# ThiS and an antibody: reading an interface one replacement at a time

Our target is ThiS, a bacterial sulfur carrier protein.

Target sequence: MAIYLNGKKEEIEENVSISNLLEVRKIRPEVVTVELNNTTIKREQYGCTVLKNQDQVEFVYFMGGGREWKQNLKEMR

Starting antibody, VH and VL, each chain numbered sequentially: VH: QVQLVQSGAEVKKPGASVKVSCKASGYTFTDGRMHWVRQAPGQGLEWMGETLVKIGWVTYNEKFKGKATMTRDTSTSTAYMELSSLRSEDTAVYYCTININTELWLAYWGQGTLVTVSS VL: DIVMTQTPLSLSVTPGQPASISCRSSQSLVRILVPTYLEWYLQKPGQSPKLLIYKVSNRYSGVPDRFSGSGSGTGFTLKISRVEAEDVGVYYCFQATFDPSTFGGGTKLEIK

Predicted structure:
């Protein structure tokens, strides 16, 4: 099945949670905010939130405040 | 004690396939990532890919996509790497190696499996 | 793909003398949200590689303190303060910060 991670199509296996996806990408959950289909998912729900075909997933993080991080958000992965 | 025991040496003809096994013990198999590393005779180490064992997700080195297939069987704590359409340049020692956490990467190594491809 | 370039390709060292091995990456190994996973290994003749240094500068358990790692960005160094006969073999750097993970080409250390 397929998802979109930061706008890029990714093939994934069935039964993959947000926690599993973060682990695949080597990202510690405490340093990122995850949006699933434009909804922010609470960190305690990462392990129980199973991805579905065609889901839109965004990893969002901060590099400081203000305008500088907005341009980098979409391209920093 | 963490231990990785690989299957024995193989001699194959060009065009055949080979499946190398790596049996893990001493820790919870599903907690780790299983990596495969190639070393051609007299050459350096080359990372082929990794399996996140918990879910079976494989990240391949692009060079080996379509050549190598990495799988695992959690019921026997065994990982597999299969090479298809063997050529003489596939002659190498193939290592399995694992990390259990994200502090260390290639801390535990199998003994290596020599695959020889000759006509 | 990140190319890891090691220098020198080989060195011959008198016992008790220092040695220094360089590893340069083709791109910075700084990755947002990910530590710099740079490691060093020693492969002695006829053996599997053994981990020496992880996360740039941390010695793995049982590794003598004469081994040290340093660096950041694109430049990394393994130093051996006083080379011993048991240090003979090929040294590799390795990065797992970016996919695909990649090894350096290796540096052969010999005793003079």

Everything you will hear is computed, not measured: the structures are models, and whether a replacement strengthens, weakens or preserves binding is a computational judgment too.

## VH loops 1 and 2 along E23 and V24

Let's start with VH L52→Y + VL D99→E. In the starting design, L52 rests against the target's E23 and V24, while D99 forms a salt bridge with the target's K26. Scored against that start, the verdict is a predicted loss, plain but not extreme, so the starting design stays the best so far. Neither new side chain settles into a placement we can trust. Tyrosine is much bulkier than leucine, which may be the trouble at 52, but D99→E came along and could share the blame.

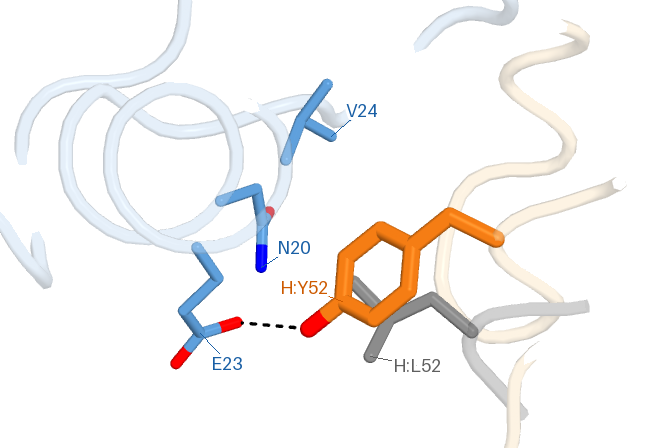
VH L52→Y near the target's N20, E23 and V24, with the old side chain in gray, the new one in orange and the target's residues in blue. These views use one predicted model apiece and draw its polar contacts as dashes; the text counts only contacts that most of the models share.

We return to the starting design for VH L52→A + G56→S. L52 covers E23 and V24 as before, and G56 only grazes the target's E13. This variant has been scored against the best design so far, and its predicted binding is much worse. The model offers no reliable position for A52 or S56. Alanine is probably too small to replace leucine's greasy surface, though the pair was never split.

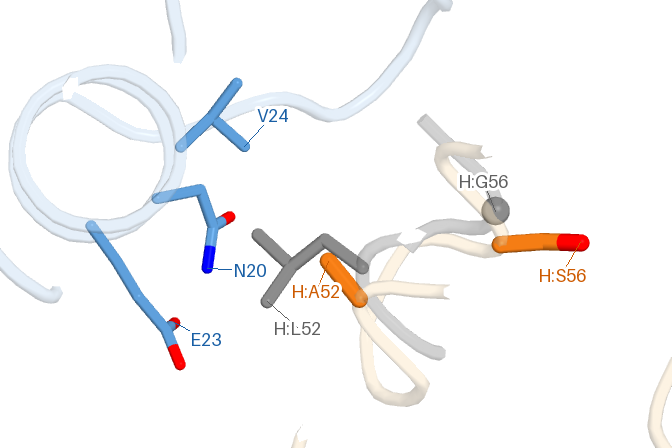
VH L52→A and G56→S, with the target's N20, E23 and V24.

Next, still from the start, comes VH I55→N + VL R31→T. I55 packs on the target's N20. R31 reaches the backbone of the target's R25 with a side-chain hydrogen bond, although its positive charge also lies close to R25's own. With both replacements, the interface is predicted to be far less stable, and the start remains in place. Neither new residue is modelled with confidence. One plausible factor is that polar asparagine gives up the greasy surface of isoleucine. What threonine contributes can't be told from this pair.

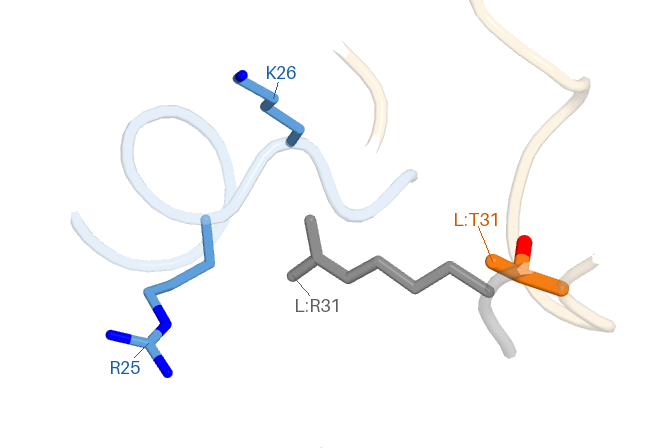
VL R31→T laid onto the earlier design's pose, with the target's R25 and K26.

Now take VH R33→M + VL A96→S, again on the starting design. R33 makes a side-chain hydrogen bond to the backbone of E23, and A96 uses its own backbone to hydrogen-bond K26. Verdict: a large predicted loss, and nothing is carried forward. Both new residues lack a dependable placement. Methionine has no charged, strongly hydrogen-bonding group to stand in for arginine's, which likely hurts. Serine's part remains open.

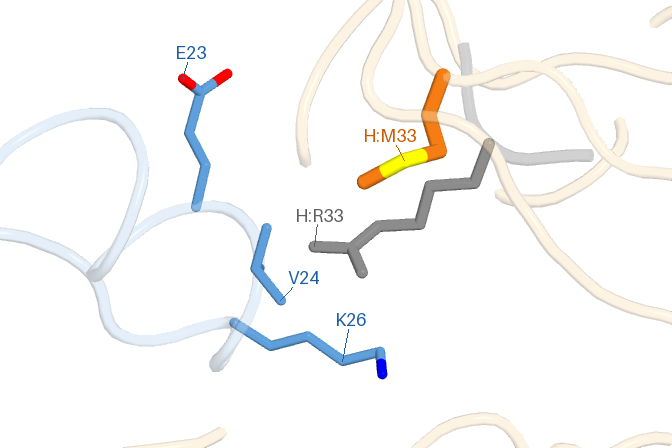
VH R33→M, with the target's E23, V24 and K26.

## VL loop 1 against I27 and Y61, VH reaching K26

We move to the light chain with VL I32→P + P35→N. I32 packs on the target's Y61 and M76, and P35 has no steady contact. Against the starting design, this variant's binding is judged better by the computation, so both replacements are kept and it becomes the best design so far. P32 still covers Y61 and M76, and N35 just brushes the target's R28. The neighbors change more: L33 gains a backbone-to-backbone hydrogen bond with R28 and touches M76, and V34 now packs on I27. The pair may let this loop lie more favorably, but we can't say which member does it.

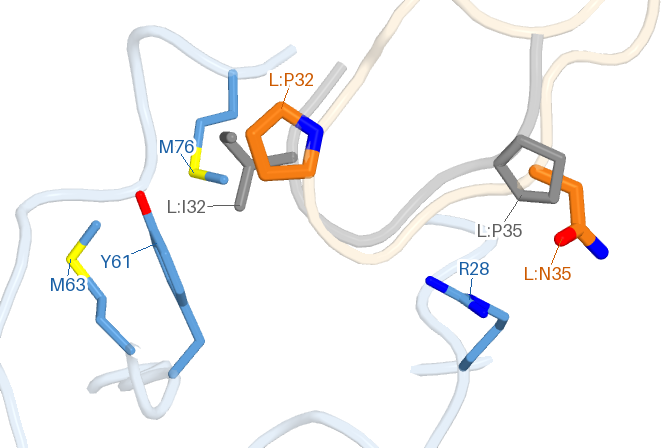
VL I32→P and P35→N, with the target's R28, Y61, M63 and M76.

On that new best we place VH T102→D + VL L33→I. T102 has no steady contact. L33 sits among the target's I27, V31, V32, Y61, L73 and M76, and its backbone pairs with R28's. The resulting interface is predicted to be more stable, and both replacements carry forward. I33 keeps I27, V31, V32, Y61 and the backbone pairing, but exchanges L73 and M76 for E75. D102 still touches nothing steadily. Over on VH, E50 gains a salt bridge with K26, and R33 and L104 now pack on K26, while W105 leaves it. VL R31 gives up the R25 backbone and M76. The new pairing of opposite charges at K26 may help, though neither replacement can claim it.

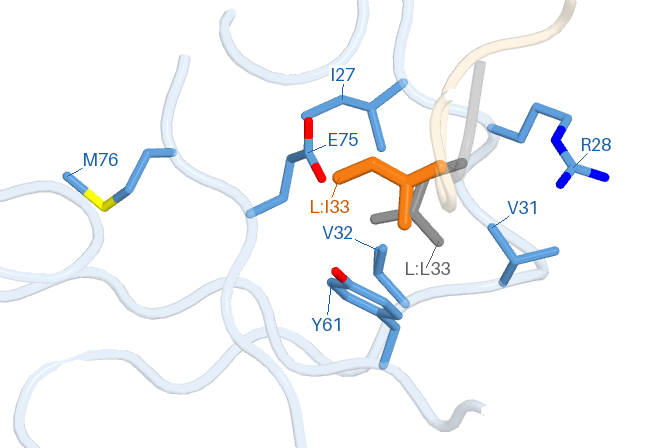
VL L33→I, with the target's I27, R28, V31, V32, Y61, E75 and M76.

Here is VH G56→N + VL F98→Y, built on the updated best. G56 again only grazes E13, and F98 has no steady contact. Verdict: neutral, by prediction, so the best design so far is unchanged. N56 does hydrogen-bond E13, VH W57 picks up the target's L21, and A96's backbone regains its hydrogen bond to K26. Y98 still finds nothing, and R33 moves away from K26, losing its packing there along with an awkward like charge. Gains and losses may simply offset each other.

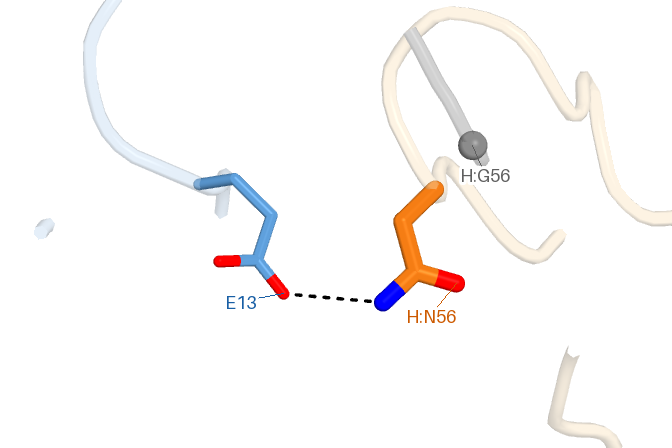
VH G56→N beside the target's E13.

Consider VH L104→R + VL I33→P. L104 packs on K26, and I33 holds I27, V31, V32, Y61 and E75 while pairing backbones with R28. Compared with the best design so far, this one is judged much worse in predicted binding, and it is dropped. R104 still packs on K26 and even hydrogen-bonds its backbone through the side chain. P33, however, keeps only V31 and Y61. Nearby, R31 loses a salt bridge with E75, and P32 loses both its backbone hydrogen bond to R28 and its packing on Y61. The shrunken light-chain contact is a likely cause, although arginine also brings positive charge toward a lysine.

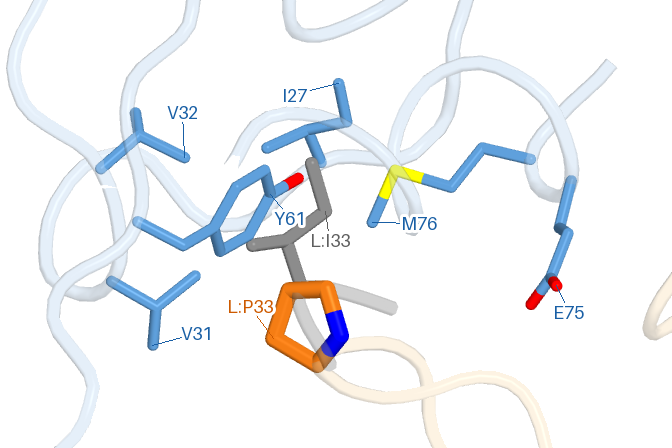
VL I33→P, with the target's I27, V31, V32, Y61, E75 and M76.

The same best design now receives VH K54→I + VL I33→Y. K54 forms a salt bridge with E23, and I33 has the contacts we just listed. The interface is predicted to be far less stable, so neither replacement stays. The model commits to no position for either new side chain. Isoleucine carries no charge to answer E23, which probably costs something, but the tyrosine arrives at the same time.

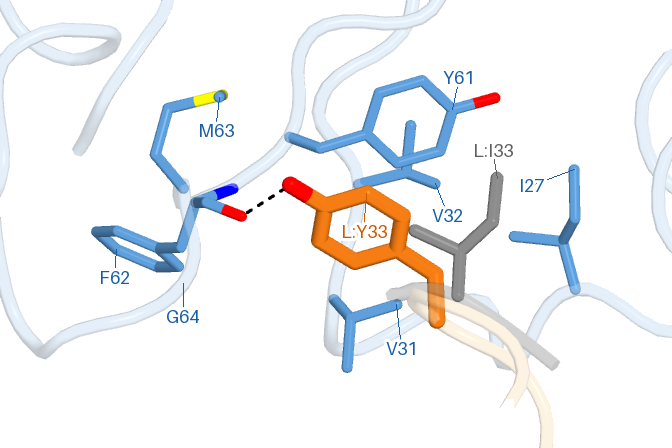
VL I33→Y, with the target's I27, V31, V32, Y61, F62, M63 and G64.

## The W57 patch, E13 and the neighboring VL loop

That tyrosine returns in VH W57→F + VL I33→Y. W57 packs on the target's I12, V16 and V24, and I33 is still in its greasy surroundings. Verdict: a large predicted loss, with the best design so far left as it was. F57 holds on to V24 alone, and Y33 to V31 and Y61 alone. R31 recovers the R25 backbone and M76 but releases E75, while P32 loses R28 and Y61. Phenylalanine is smaller than tryptophan and probably covers too little. Y33 has now appeared in two heavy predicted losses, each time with a partner that could be responsible.

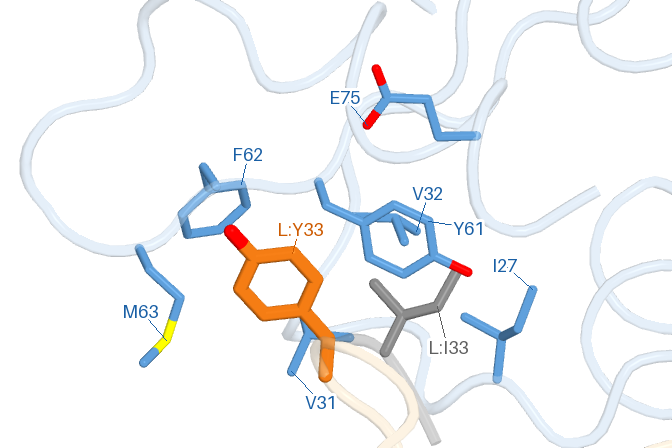
VL I33→Y, with the target's I27, V31, V32, Y61, F62, M63 and E75.

Try your guess on VH G56→D + VL P32→L. G56 barely meets E13, and P32 packs on Y61 while its backbone hydrogen-bonds R28. Scored against the best design so far, the variant is judged worse, a plain predicted drop, and is set aside. D56 puts a negative charge near E13's negative charge, a likely source of repulsion. L32 keeps Y61 and adds M63, but the hydrogen bond to R28 is gone, so position 32 may contribute as well.

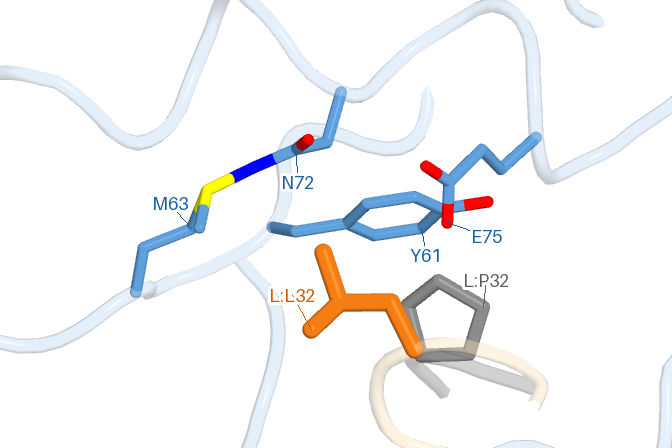
VL P32→L, with the target's Y61, M63, N72 and E75.

Both areas come up again in VH W57→R + VL P32→G. W57 covers I12, V16 and V24, and P32 has its R28 and Y61 contacts. The interface is predicted to be much less stable, and the best design so far stands. No trustworthy placement emerges for R57 or G32. Putting a charged side chain where an aromatic one met greasy residues probably hurts, while glycine's share is unknown.

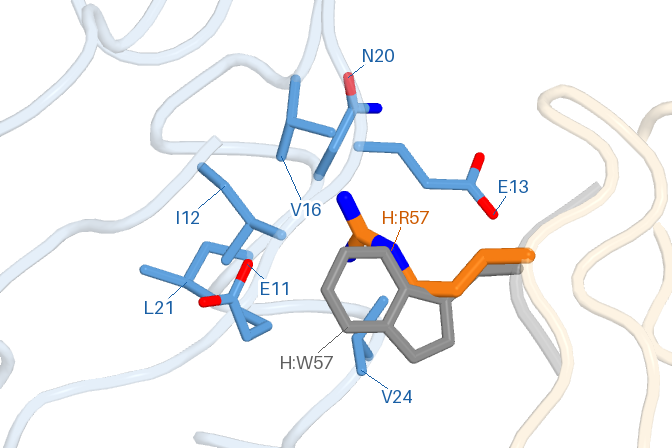
VH W57→R laid onto the earlier design's pose, with the target's E11, I12, E13, V16, N20, L21 and V24.

Asparagine reappears at 56 in VH G56→N + VL R31→N. G56 grazes E13 as before, and R31 holds a salt bridge with E75. Verdict: a predicted gain, so both replacements join the best design so far. N56 hydrogen-bonds E13 and packs on it. Nearby, I55 reaches V16 and W57 reaches L21. N31 has no steady contact, and the contacts don't explain why losing its salt bridge is affordable. Neutral, polar asparagine plausibly suits E13, yet its neutral result beside F98→Y warns us not to give it all the credit.

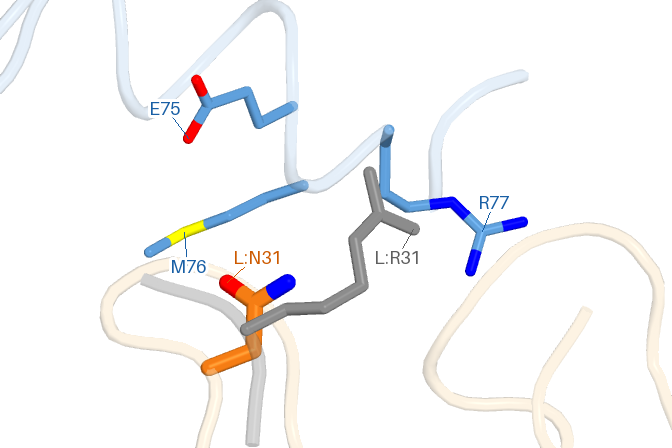
VL R31→N, with the target's E75, M76 and R77.

## The K26 contacts and the edges of both chains

From this updated best, take VH E50→A + VL D99→T. E50 forms a salt bridge with K26, while D99, which paired with K26 in the starting design, now barely reaches it. The computation judges this variant's binding much worse than the best design so far, and nothing is kept. Neither new side chain has a reliable position. Both replacements remove negative charge near a lysine, a probable cost that can't be divided between them.

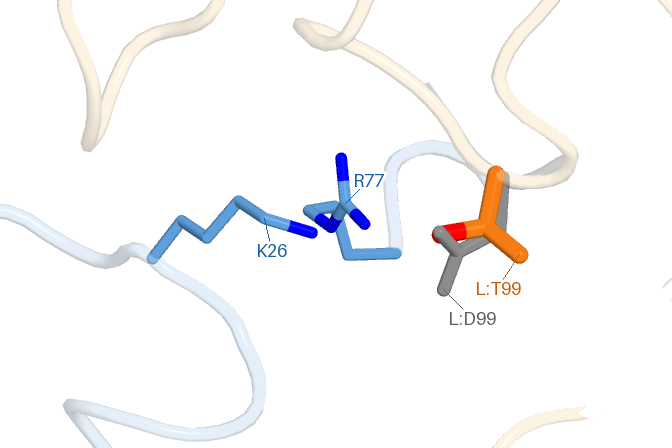
VL D99→T laid onto the earlier design's pose, with the target's K26 and R77.

The next design carries VL V34→G + F98→H. V34 packs on K26 and I27, and F98 has no steady contact. The interface is predicted to be far less stable, so the best design so far holds. Here the whole modelled pose shifts. G34 touches nothing steadily and H98 barely meets E75. I33 loses I27 and its R28 pairing, while E50 trades K26 for the target's R77, which W105 and VL S101 also contact. Glycine has no side chain to fill valine's place, a likely contributor, though histidine came with it.

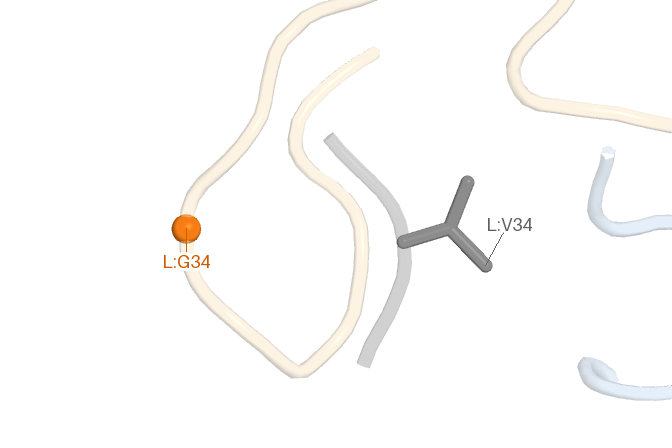
VL V34→G, with the old binder laid onto the new pose.

Back at position 50, we have VH E50→M + VL N35→V. E50 bridges to K26, and N35 packs on R28. Verdict: another large predicted loss, and the best design so far is untouched. M50 makes no steady contact, whereas V35 still packs on R28. A96's backbone regains K26, and R33's like charge no longer crowds it, but V34 loses I27. An uncharged methionine can't replace the salt bridge, which is the likeliest single reason here.

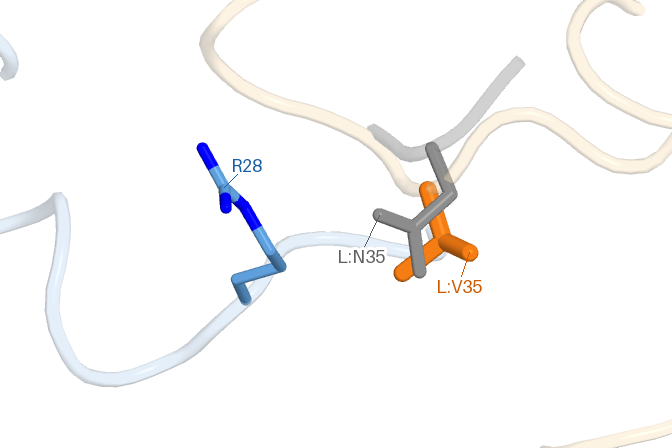
VL N35→V beside the target's R28.

Finally for this region, VH I55→Y + VL I33→L. I55 packs on V16 and N20. I33 touches I27, V31, V32, Y61 and L73 and pairs backbones with R28. Against the best design so far, predicted binding is judged much worse, and both replacements are rejected. Y55 hydrogen-bonds and packs on N20 and E23 but leaves V16. L33 keeps I27, V32, Y61 and the R28 pairing, yet loses V31 and L73. N56 also loses its hydrogen bond to E13, and N35 its contact with R28. Tyrosine's larger size may disturb these neighbors, but leucine is an equal suspect.

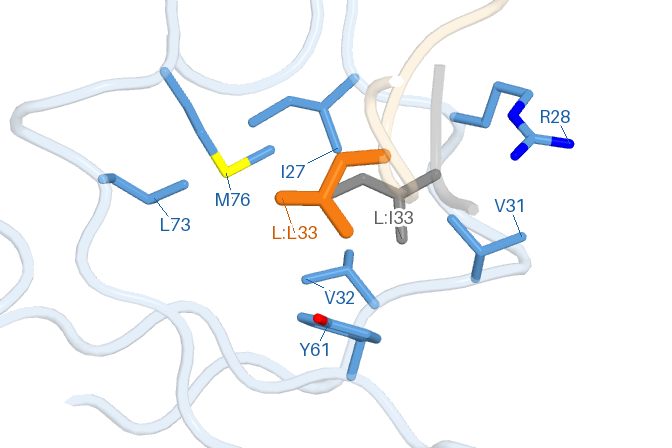
VL I33→L, with the target's I27, R28, V31, V32, Y61, L73 and M76.

The overall best is therefore the design that took in G56→N + R31→N. It differs from the start by VH G56→N and T102→D, and by VL R31→N, I32→P, L33→I and P35→N. Its binding is predicted to be far better than the starting design's, and its modelled interface is confident.

Final design, VH and VL: VH: QVQLVQSGAEVKKPGASVKVSCKASGYTFTDGRMHWVRQAPGQGLEWMGETLVKINWVTYNEKFKGKATMTRDTSTSTAYMELSSLRSEDTAVYYCTININDELWLAYWGQGTLVTVSS VL: DIVMTQTPLSLSVTPGQPASISCRSSQSLVNPIVNTYLEWYLQKPGQSPKLLIYKVSNRYSGVPDRFSGSGSGTGFTLKISRVEAEDVGVYYCFQATFDPSTFGGGTKLEIK

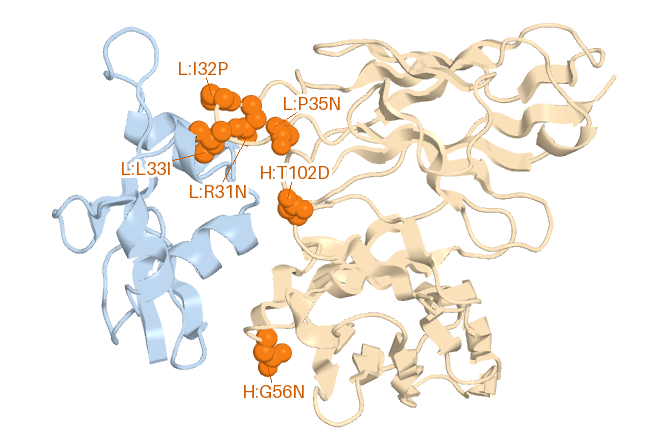
The whole final complex, with the target in pale blue, the binder in pale orange and the side chains that differ from the start as orange spheres.

## What this target wants from a binder

The predictions favor a greasy core with charges matched around it. On VL, position 33 wants a compact aliphatic side chain among I27, V31, V32 and Y61. Isoleucine is in the best design, and every design that replaces it with proline, tyrosine or leucine falls far behind, always with a partner change. Keep valine at 34 and proline at 32, where leucine and glycine both accompany losses.

On VH, keep W57 broad and aromatic over I12, L21 and V24, and keep L52 and I55 aliphatic: smaller, larger or more polar substitutes there all sit in losing designs. Charge matters at the rim. The predictions favor K54 facing E23, E50 facing K26, and R33 holding the backbone of E23. Avoid neutral side chains at those three positions, and avoid adding positive charge at 104, beside K26.

Near E13, choose a neutral polar residue at 56. Asparagine is neutral in one pairing and part of a gain in another, while aspartate comes with a loss. VL 31 is less clear: asparagine belongs to a gain and threonine to a large loss, so its partners may matter more than it does. Since every design changed two residues at once, these are well-supported leanings, not isolated effects, and only an experiment can show whether the final design binds.